Designing a nanobody against the toxin RelE

The target, the bacterial addiction module toxin RelE: MLEIKVEKSFQKDIQRDKKSGKYKDEEFDELKSIIQKLQNNEEIDKKYKRHPLKGTMLELESIHIKNDWLLIFAIEGTFLTLIMLGKHTQVYKKYK

The starting nanobody: QVQLVESGGGLVQAGGSLRLSCAASGFTVSDGVMAWYRQAPGKEREWVAAILADSSYTKYADSVKGRFTISRDNAKNTVYLQMNSLKPEDTAVYYCYVLLDGDYWGQGTQVTVSA

Predicted structure:
């Protein structure tokens, strides 16, 4: 079971999205479920489109919780690092 | 216009320390992935360290882990590379790099570590 590390950027992102009114509690529960599966090295349903981010040396991965709501994370050794959460425009600005 | 200007290189004895600076203009350093690369004479340019946009997440090449630290100062729009316990094999031209809508490079700063 991976040890979770939470970046300050992720904390800011989740607070922003909770305050936005754009996402329901059910959607945050879905996010939590995905994080728990990642922590336990369980298979992620293909509908979430887990894939590596193109062109980054940081070996980051993304998961689409919704079509335009992405979790950005890294798995290194025994750690699962939660890095960012947001729309494509919010996330890709920081990577592209 | 995106511009990166490195400074802080020089000659240092093995075991010594240097801090490199990369002053950025035309963008905010928290908007892109910032990195340091280096190129020794006769060798290919190699990645050294990176810091993720708007995050404290950092990653280092195995050869520099525990000795080098990348950091960002948003108020000065500057990225740093603190290099400790320097070795002769660290001798290289060090380049600042940012990934935005494309690849952008600085001019480089020479670091020379004598035995």

The site on RelE includes a loop from Gly55 to Leu60, strand residues Ala74, Glu76, Thr81, Ile83 and Met84, and the tail from Gln90 to Tyr95, with Glu7, Ser9, Asp13 and Arg16 alongside.

Both the structures and the binding outcomes here are computer predictions, not measurements. All substitutions are in the nanobody, and numbering runs sequentially along each chain rather than following an antibody scheme. Each design is compared with the reference, the best design so far. Initially that is the starting nanobody, which the model cannot place reliably on RelE.

What happens with Tyr57→Thr in CDR2 and Leu99→Phe in CDR3?

Prediction: Binding is weaker. One site loses an aromatic ring and the other gains one, but neither design docks convincingly, so contacts cannot explain the difference.

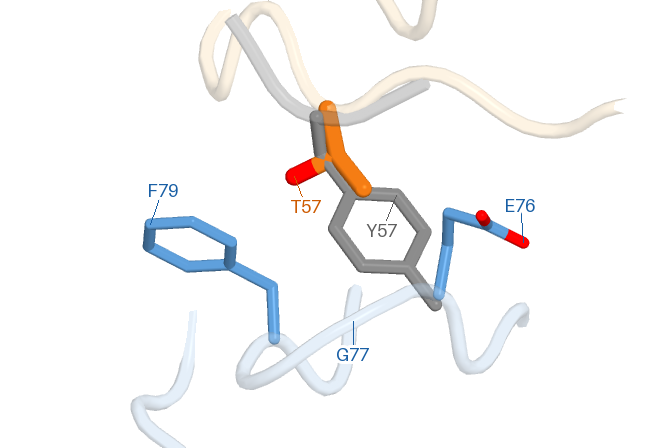
Tyr57→Thr with target Glu76, Gly77 and Phe79, showing the old side chain in gray, the new in orange and target residues in blue. Here and below, any dashes link polar atoms that lie close in one sampled model; a bond that most other predictions lack is treated as absent in the text.

How do Ser55→Ala and Tyr57→Ser, both in CDR2, fare?

Prediction: They impair binding. A small hydroxyl group is removed and a large ring is cut away, with the binding mode still unresolved.

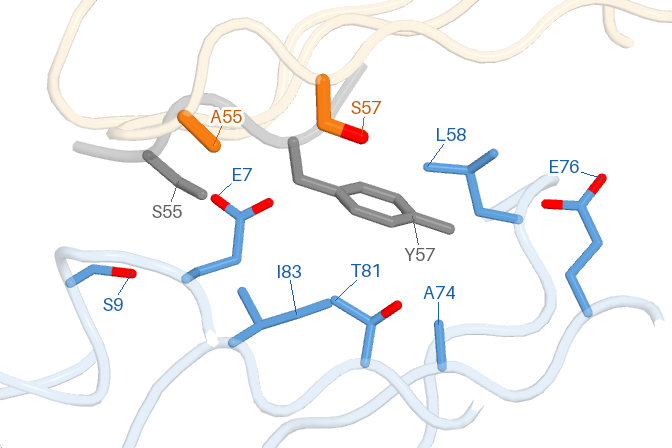
Ser55→Ala and Tyr57→Ser with target Glu7, Leu58 and Ile83.

What about Leu52→Arg and Ser56→Ile in the same loop?

Prediction: Binding weakens. The added positive charge and branched hydrocarbon yield no dependable pose to interpret.

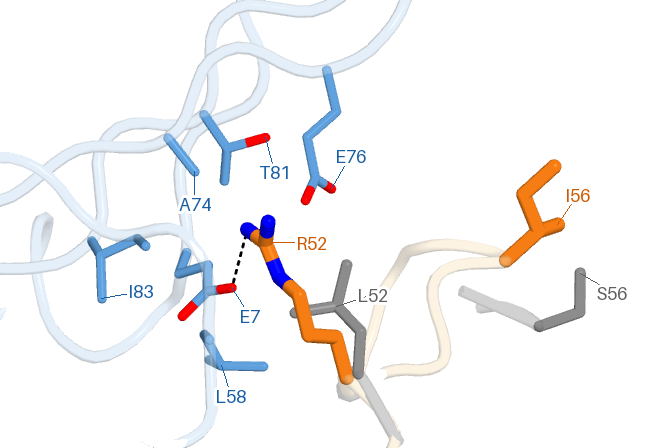
Leu52→Arg and Ser56→Ile with target Glu7, Leu58 and Ile83.

What follows from Ser56→Lys with Tyr57→Ile?

Prediction: The pair impairs binding, again without a settled pose. Every design replacing Tyr57 with something smaller has lost ground, though always alongside another substitution.

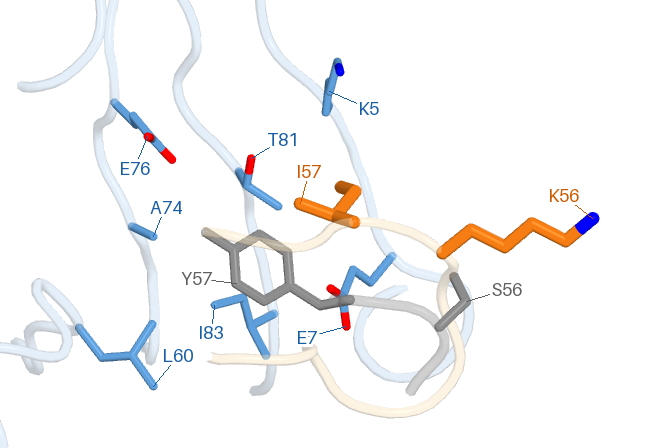
Ser56→Lys and Tyr57→Ile with target Glu7, Glu76 and Ile83.

What do Val33→Asp in CDR1 and Leu100→Ile in CDR3 do?

Prediction: Binding is stronger, and a well-defined pose appears. Asp33 hydrogen bonds to target Thr56, Tyr95 and the Met57 backbone, and rests against target Leu58. Valine's side chain cannot form such bonds, and Ile100 has no lasting contact, so Asp33 is the likelier contributor. Both substitutions enter the reference.

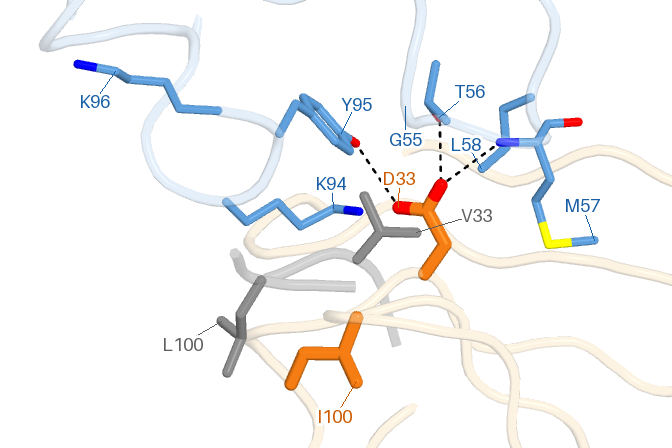
Val33→Asp and Leu100→Ile with target Thr56, Met57, Leu58 and Tyr95.

How does the nanobody respond to Asp33→Tyr with Leu52→Phe?

Prediction: Binding is much weaker, and the pose becomes unreliable. In the reference, Asp33 bonds to the target loop while Leu52 lies against target Leu58, Leu60, Ile83 and Tyr95. The aromatic rings may be too bulky for these spaces.

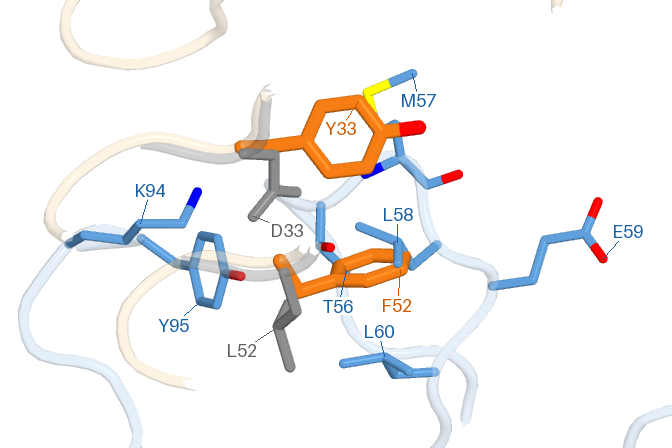
Asp33→Tyr and Leu52→Phe with target Thr56, Leu58, Leu60 and Tyr95.

What if CDR2 takes Leu52→Glu and Asp54→Arg?

Prediction: Binding improves. Asp54 had no consistent partner, whereas Arg54 forms a salt bridge with target Asp13 and leans on target Met84, despite the like charge of target Arg16 nearby. Of leucine's contacts, Glu52 keeps only target Leu58. Asp33 loses its hold on target Met57, which framework Trp47 now touches. The salt bridge plausibly outweighs the lost packing, and both substitutions are kept.

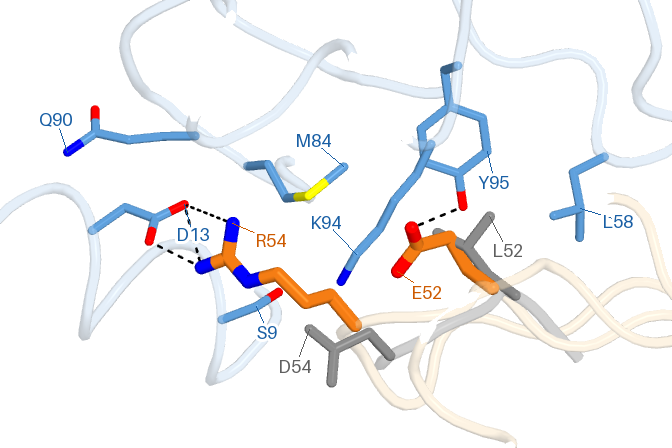
Leu52→Glu and Asp54→Arg with target Asp13, Leu58 and Met84.

What is the effect of Arg54→Tyr with Lys59→Arg in CDR2?

Prediction: The pair impairs binding severely, leaving no trustworthy pose. Tyrosine cannot replace the salt bridge from Arg54 to target Asp13. Arginine preserves the charge with which Lys59 pairs with target Glu59, so position 54 is the more obvious suspect.

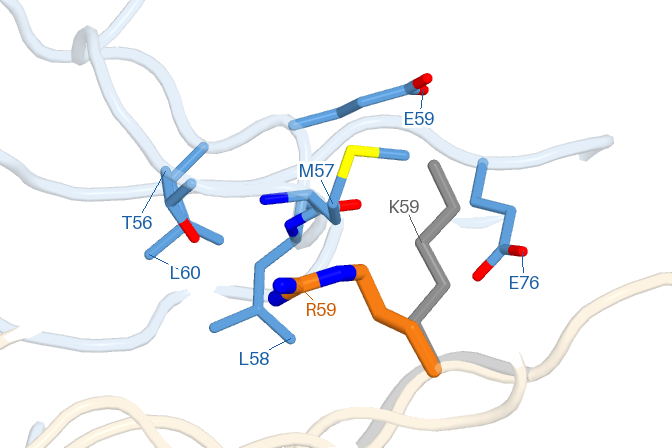
Lys59→Arg with target Leu58, Glu59 and Glu76.

Where do Tyr57→Ala and Leu99→Ser lead?

Prediction: Binding is far weaker, and docking becomes uncertain. Tyr57 covers a largely hydrophobic patch formed by target Leu58, Leu60, Ala74, Thr81 and Ile83, which alanine is too small to span. Leu99 touches only target Gly55, so losing the ring probably matters more.

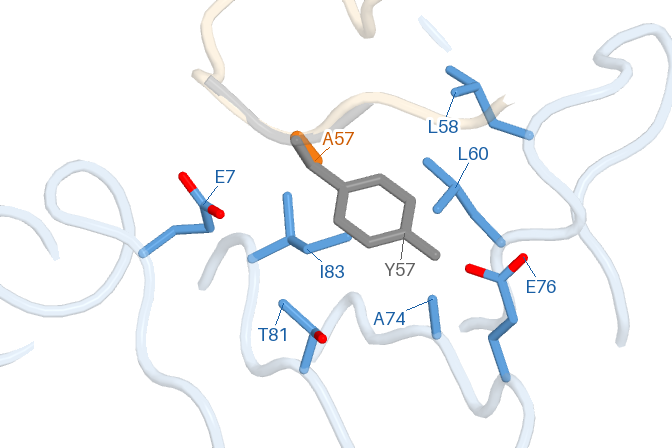
Tyr57→Ala with target Leu58, Leu60, Ala74, Thr81 and Ile83.

How do the neighboring substitutions Ser55→His and Ser56→Tyr perform?

Prediction: Binding weakens sharply, with no clear pose. In the reference, Ser55 touches target Glu7 and Ser56 hydrogen bonds to it. Larger rings may crowd this part of CDR2.

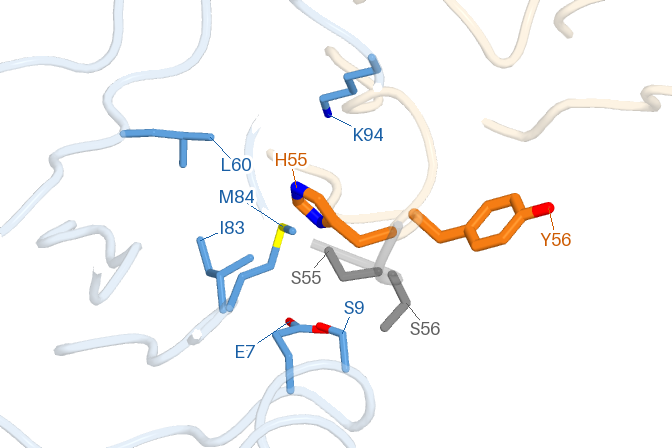
Ser55→His and Ser56→Tyr with target Glu7, Ser9 and Met84.

What comes of Asp33→Glu in CDR1 with Ala50→Pro in CDR2?

Prediction: They greatly impair binding, and the model loses the pose. Asp33 bonds to target Thr56, and both original residues touch target Leu58. Glutamate moves the charge outward, while proline removes a backbone hydrogen bond donor and may distort the nanobody. Either could be responsible.

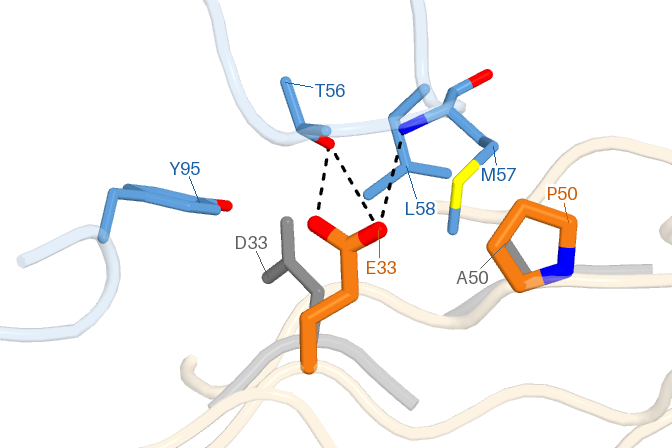
Asp33→Glu and Ala50→Pro with target Thr56, Met57 and Leu58.

What happens with Tyr57→Trp and Ile100→Leu?

Prediction: Binding is stronger. Trp57 covers the same patch as tyrosine, extends to target Glu76 and adds a hydrogen bond to the target Leu58 backbone. Its broad ring and ring NH seem well suited here. Leu100 just grazes target Lys94, and nanobody Lys65 loses a salt bridge to target Glu76. This design becomes the reference.

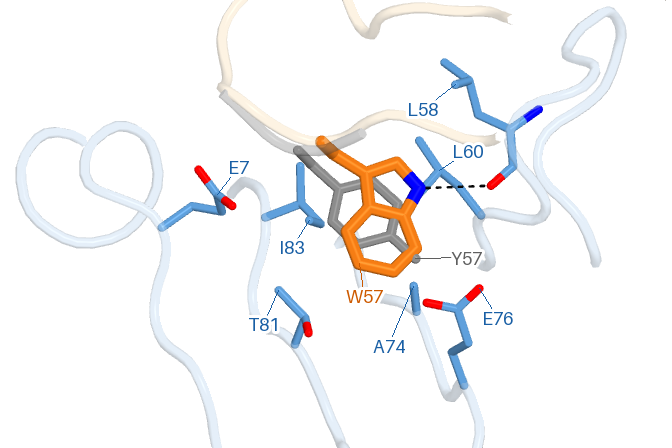
Tyr57→Trp with target Leu58, Leu60, Glu76 and Ile83.

How does the combination of Asp33→Tyr, Ser55→Ala and Asp101→Lys in CDR3 fare?

Prediction: Binding is much weaker, with no credible pose. In this reference, Asp33 bonds to target Thr56 and Tyr95 and forms a salt bridge with target Lys94. Ser55 touches target Glu7, and Asp101 has no regular partner. Tyr33 has now twice accompanied a lost pose, suggesting a poor fit, though it is never tested alone.

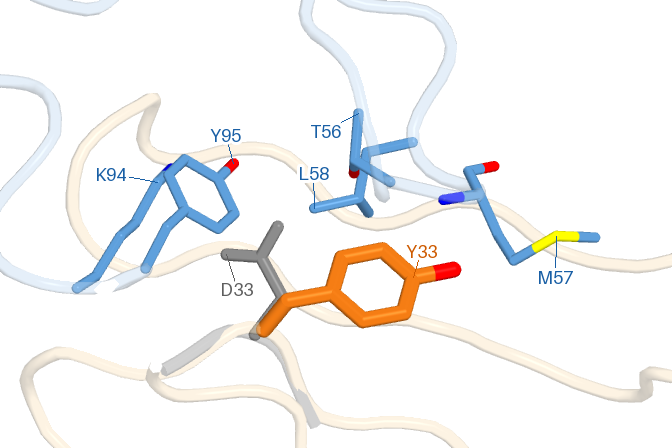
Asp33→Tyr with target Thr56, Lys94 and Tyr95.

What about Ser30→Asp, Ser56→Gly and Leu99→Thr, one in each CDR?

Prediction: Together they improve binding, and all are retained. Asp30 brushes target Lys93, which serine did not steadily reach. Gly56 gives up the bonds to target Glu7, and Thr99 touches target Gly55 more lightly than leucine. Meanwhile Arg54 gains packing against target Gln90, Val91 and Lys93, although Asp33 and Glu52 lose polar links to the target tail. Glycine may let CDR2 settle differently, but the contacts do not clearly explain the gain.

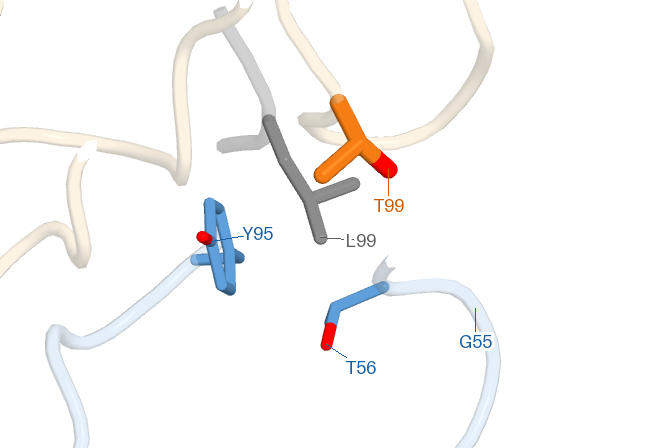
Leu99→Thr with target Gly55, Thr56 and Tyr95.

What do Asp33→Gln and Tyr97→Pro, at the base of CDR3, bring?

Prediction: Binding strengthens. Asp33 has been left touching only target Leu58. Gln33 also reaches target Thr56 and hydrogen bonds to the target Met57 backbone, as a longer side chain with an amide donor can. Pro97 drops tyrosine's faint contact with target Gly55. Elsewhere Arg54 loses some packing, but nanobody Asp30 and Asp31 gain salt bridges to target Lys94, and Asp31 bonds to the target Lys93 backbone. Both substitutions are carried forward.

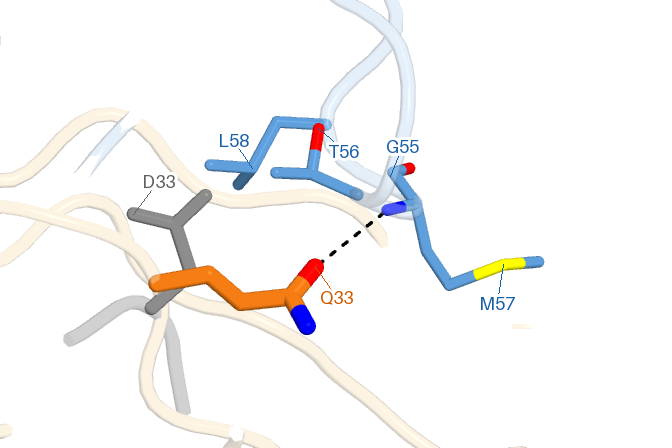
Asp33→Gln with target Thr56, Met57 and Leu58.

What is the result of Gly26→Ser in CDR1 with Trp57→Tyr?

Prediction: Binding is far weaker. Tyrosine still covers the hydrophobic patch but loses target Glu76 and the bond to the target Leu58 backbone. The salt bridges from Asp30 and Asp31 to target Lys94 also vanish. Position 26 has no steady contact with either side chain, but serine might reshape CDR1.

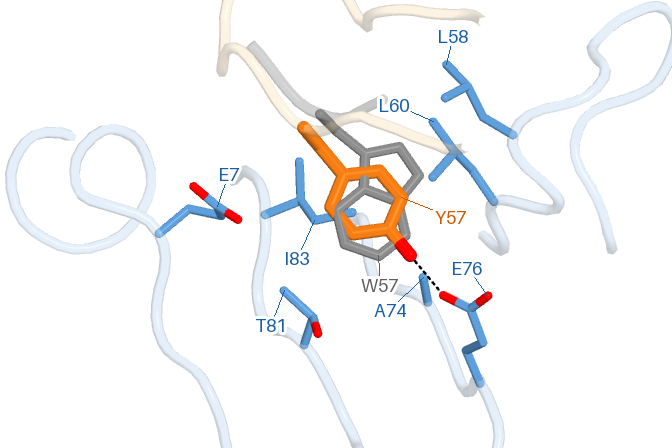
Trp57→Tyr with target Leu58, Leu60, Glu76 and Ile83.

How do Glu52→Asp and Leu100→Asp affect the complex?

Prediction: They impair binding heavily. The shorter Asp52 trades packing against target Leu58, Met84 and Tyr95 for a hydrogen bond to target Tyr92. Asp100 loses leucine's contact with target Lys94 and forms no salt bridge despite the opposite charge. Lost packing at either site may explain the decline.

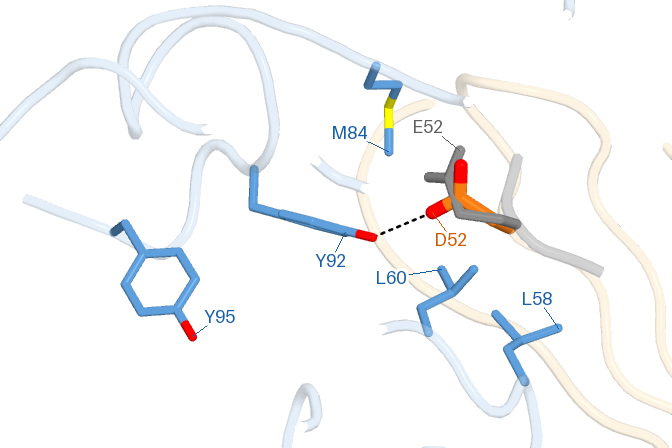
Glu52→Asp with target Leu58, Met84, Tyr92 and Tyr95.

What if Gly26→Ser, Gln33→Asp and Trp57→Tyr are combined?

Prediction: Binding drops steeply. Asp33 hydrogen bonds to target Thr56 in place of glutamine's bond to the target Met57 backbone, and Tyr57 again lacks the bond to target Leu58. Asp31 loses its links to target Lys93 and Lys94. The returning salt bridge between nanobody Lys65 and target Glu76 apparently cannot compensate.

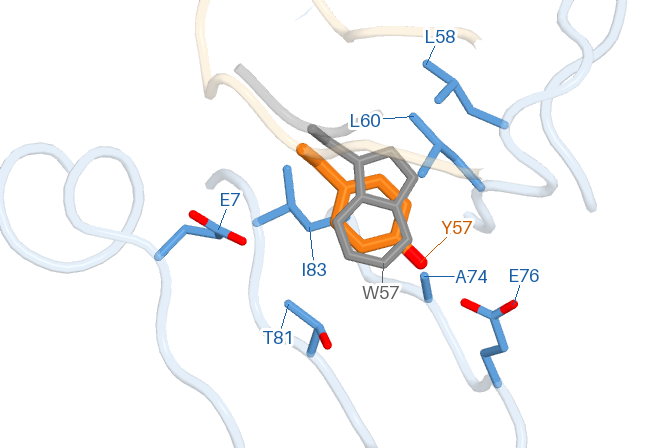
Trp57→Tyr with target Leu58, Ala74, Glu76 and Thr81.

And what of Gly26→Ser with Gln33→Asp alone?

Prediction: Binding is much weaker even with Trp57 present. Asp33 again exchanges the target Met57 backbone for target Thr56, and both Asp30 and Asp31 lose their salt bridges to target Lys94. Every design containing Ser26 loses at least one of these bridges, so the declines cannot be assigned to Asp33 or Tyr57 alone.

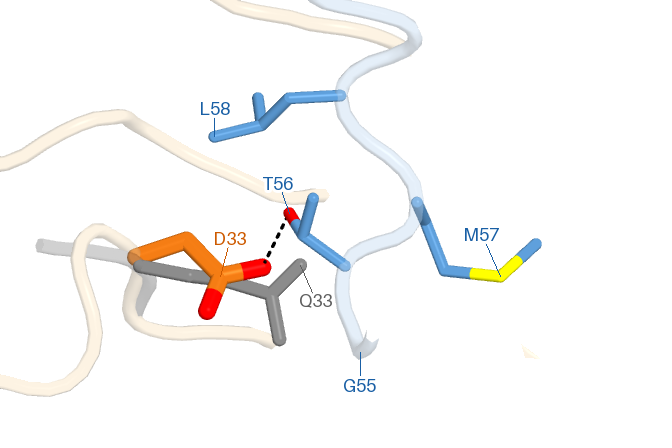
Gln33→Asp with target Gly55, Thr56, Met57 and Leu58.

The best design overall is the reference reached with Asp33→Gln and Tyr97→Pro: QVQLVESGGGLVQAGGSLRLSCAASGFTVDDGQMAWYRQAPGKEREWVAAIEARSGWTKYADSVKGRFTISRDNAKNTVYLQMNSLKPEDTAVYYCPVTLDGDYWGQGTQVTVSA

It differs from the start by Ser30→Asp, Val33→Gln, Leu52→Glu, Asp54→Arg, Ser56→Gly, Tyr57→Trp, Tyr97→Pro and Leu99→Thr. Its modelled interface is well defined, and its predicted binding is far stronger than that of the starting nanobody.

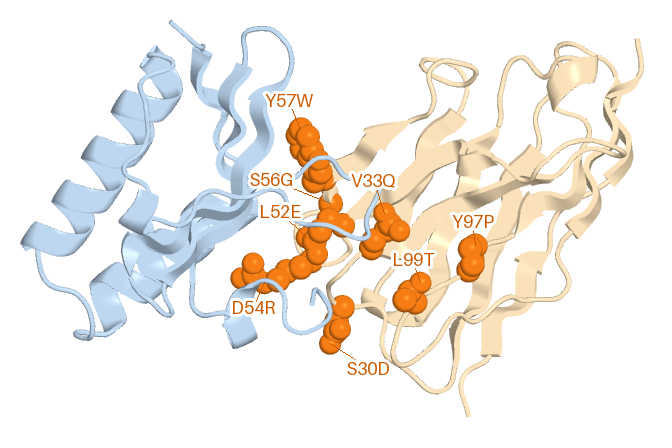
The whole final complex, with the target in pale blue, the nanobody in pale orange and side chains that differ from the start as orange spheres.

What, then, does RelE want from a binder? The predictions favor a hydrophobic core centered on target Leu58. A large aromatic at nanobody position 57, preferably tryptophan, covers the adjoining patch and bonds to the target backbone. Gln33 supplies a polar link to the target Met57 backbone, Glu52 has the length to reach target Met84 and Tyr95, and Trp47 and Ala50 complete the packing.

Around this core, the predictions favor complementary charges: Arg54 for target Asp13, Lys59 for target Glu59 and Glu76, and Asp30 and Asp31 for target Lys94, against which Leu100 also rests. They favor small residues at nanobody positions 55 and 56, and keeping Gly26.

They argue against small side chains at 57, aromatics at 33, 52 or 54, bulk at 55 and 56, proline at 50, and aspartate at 52 or 100. Because substitutions are always tested in groups, each of these preferences remains an inference.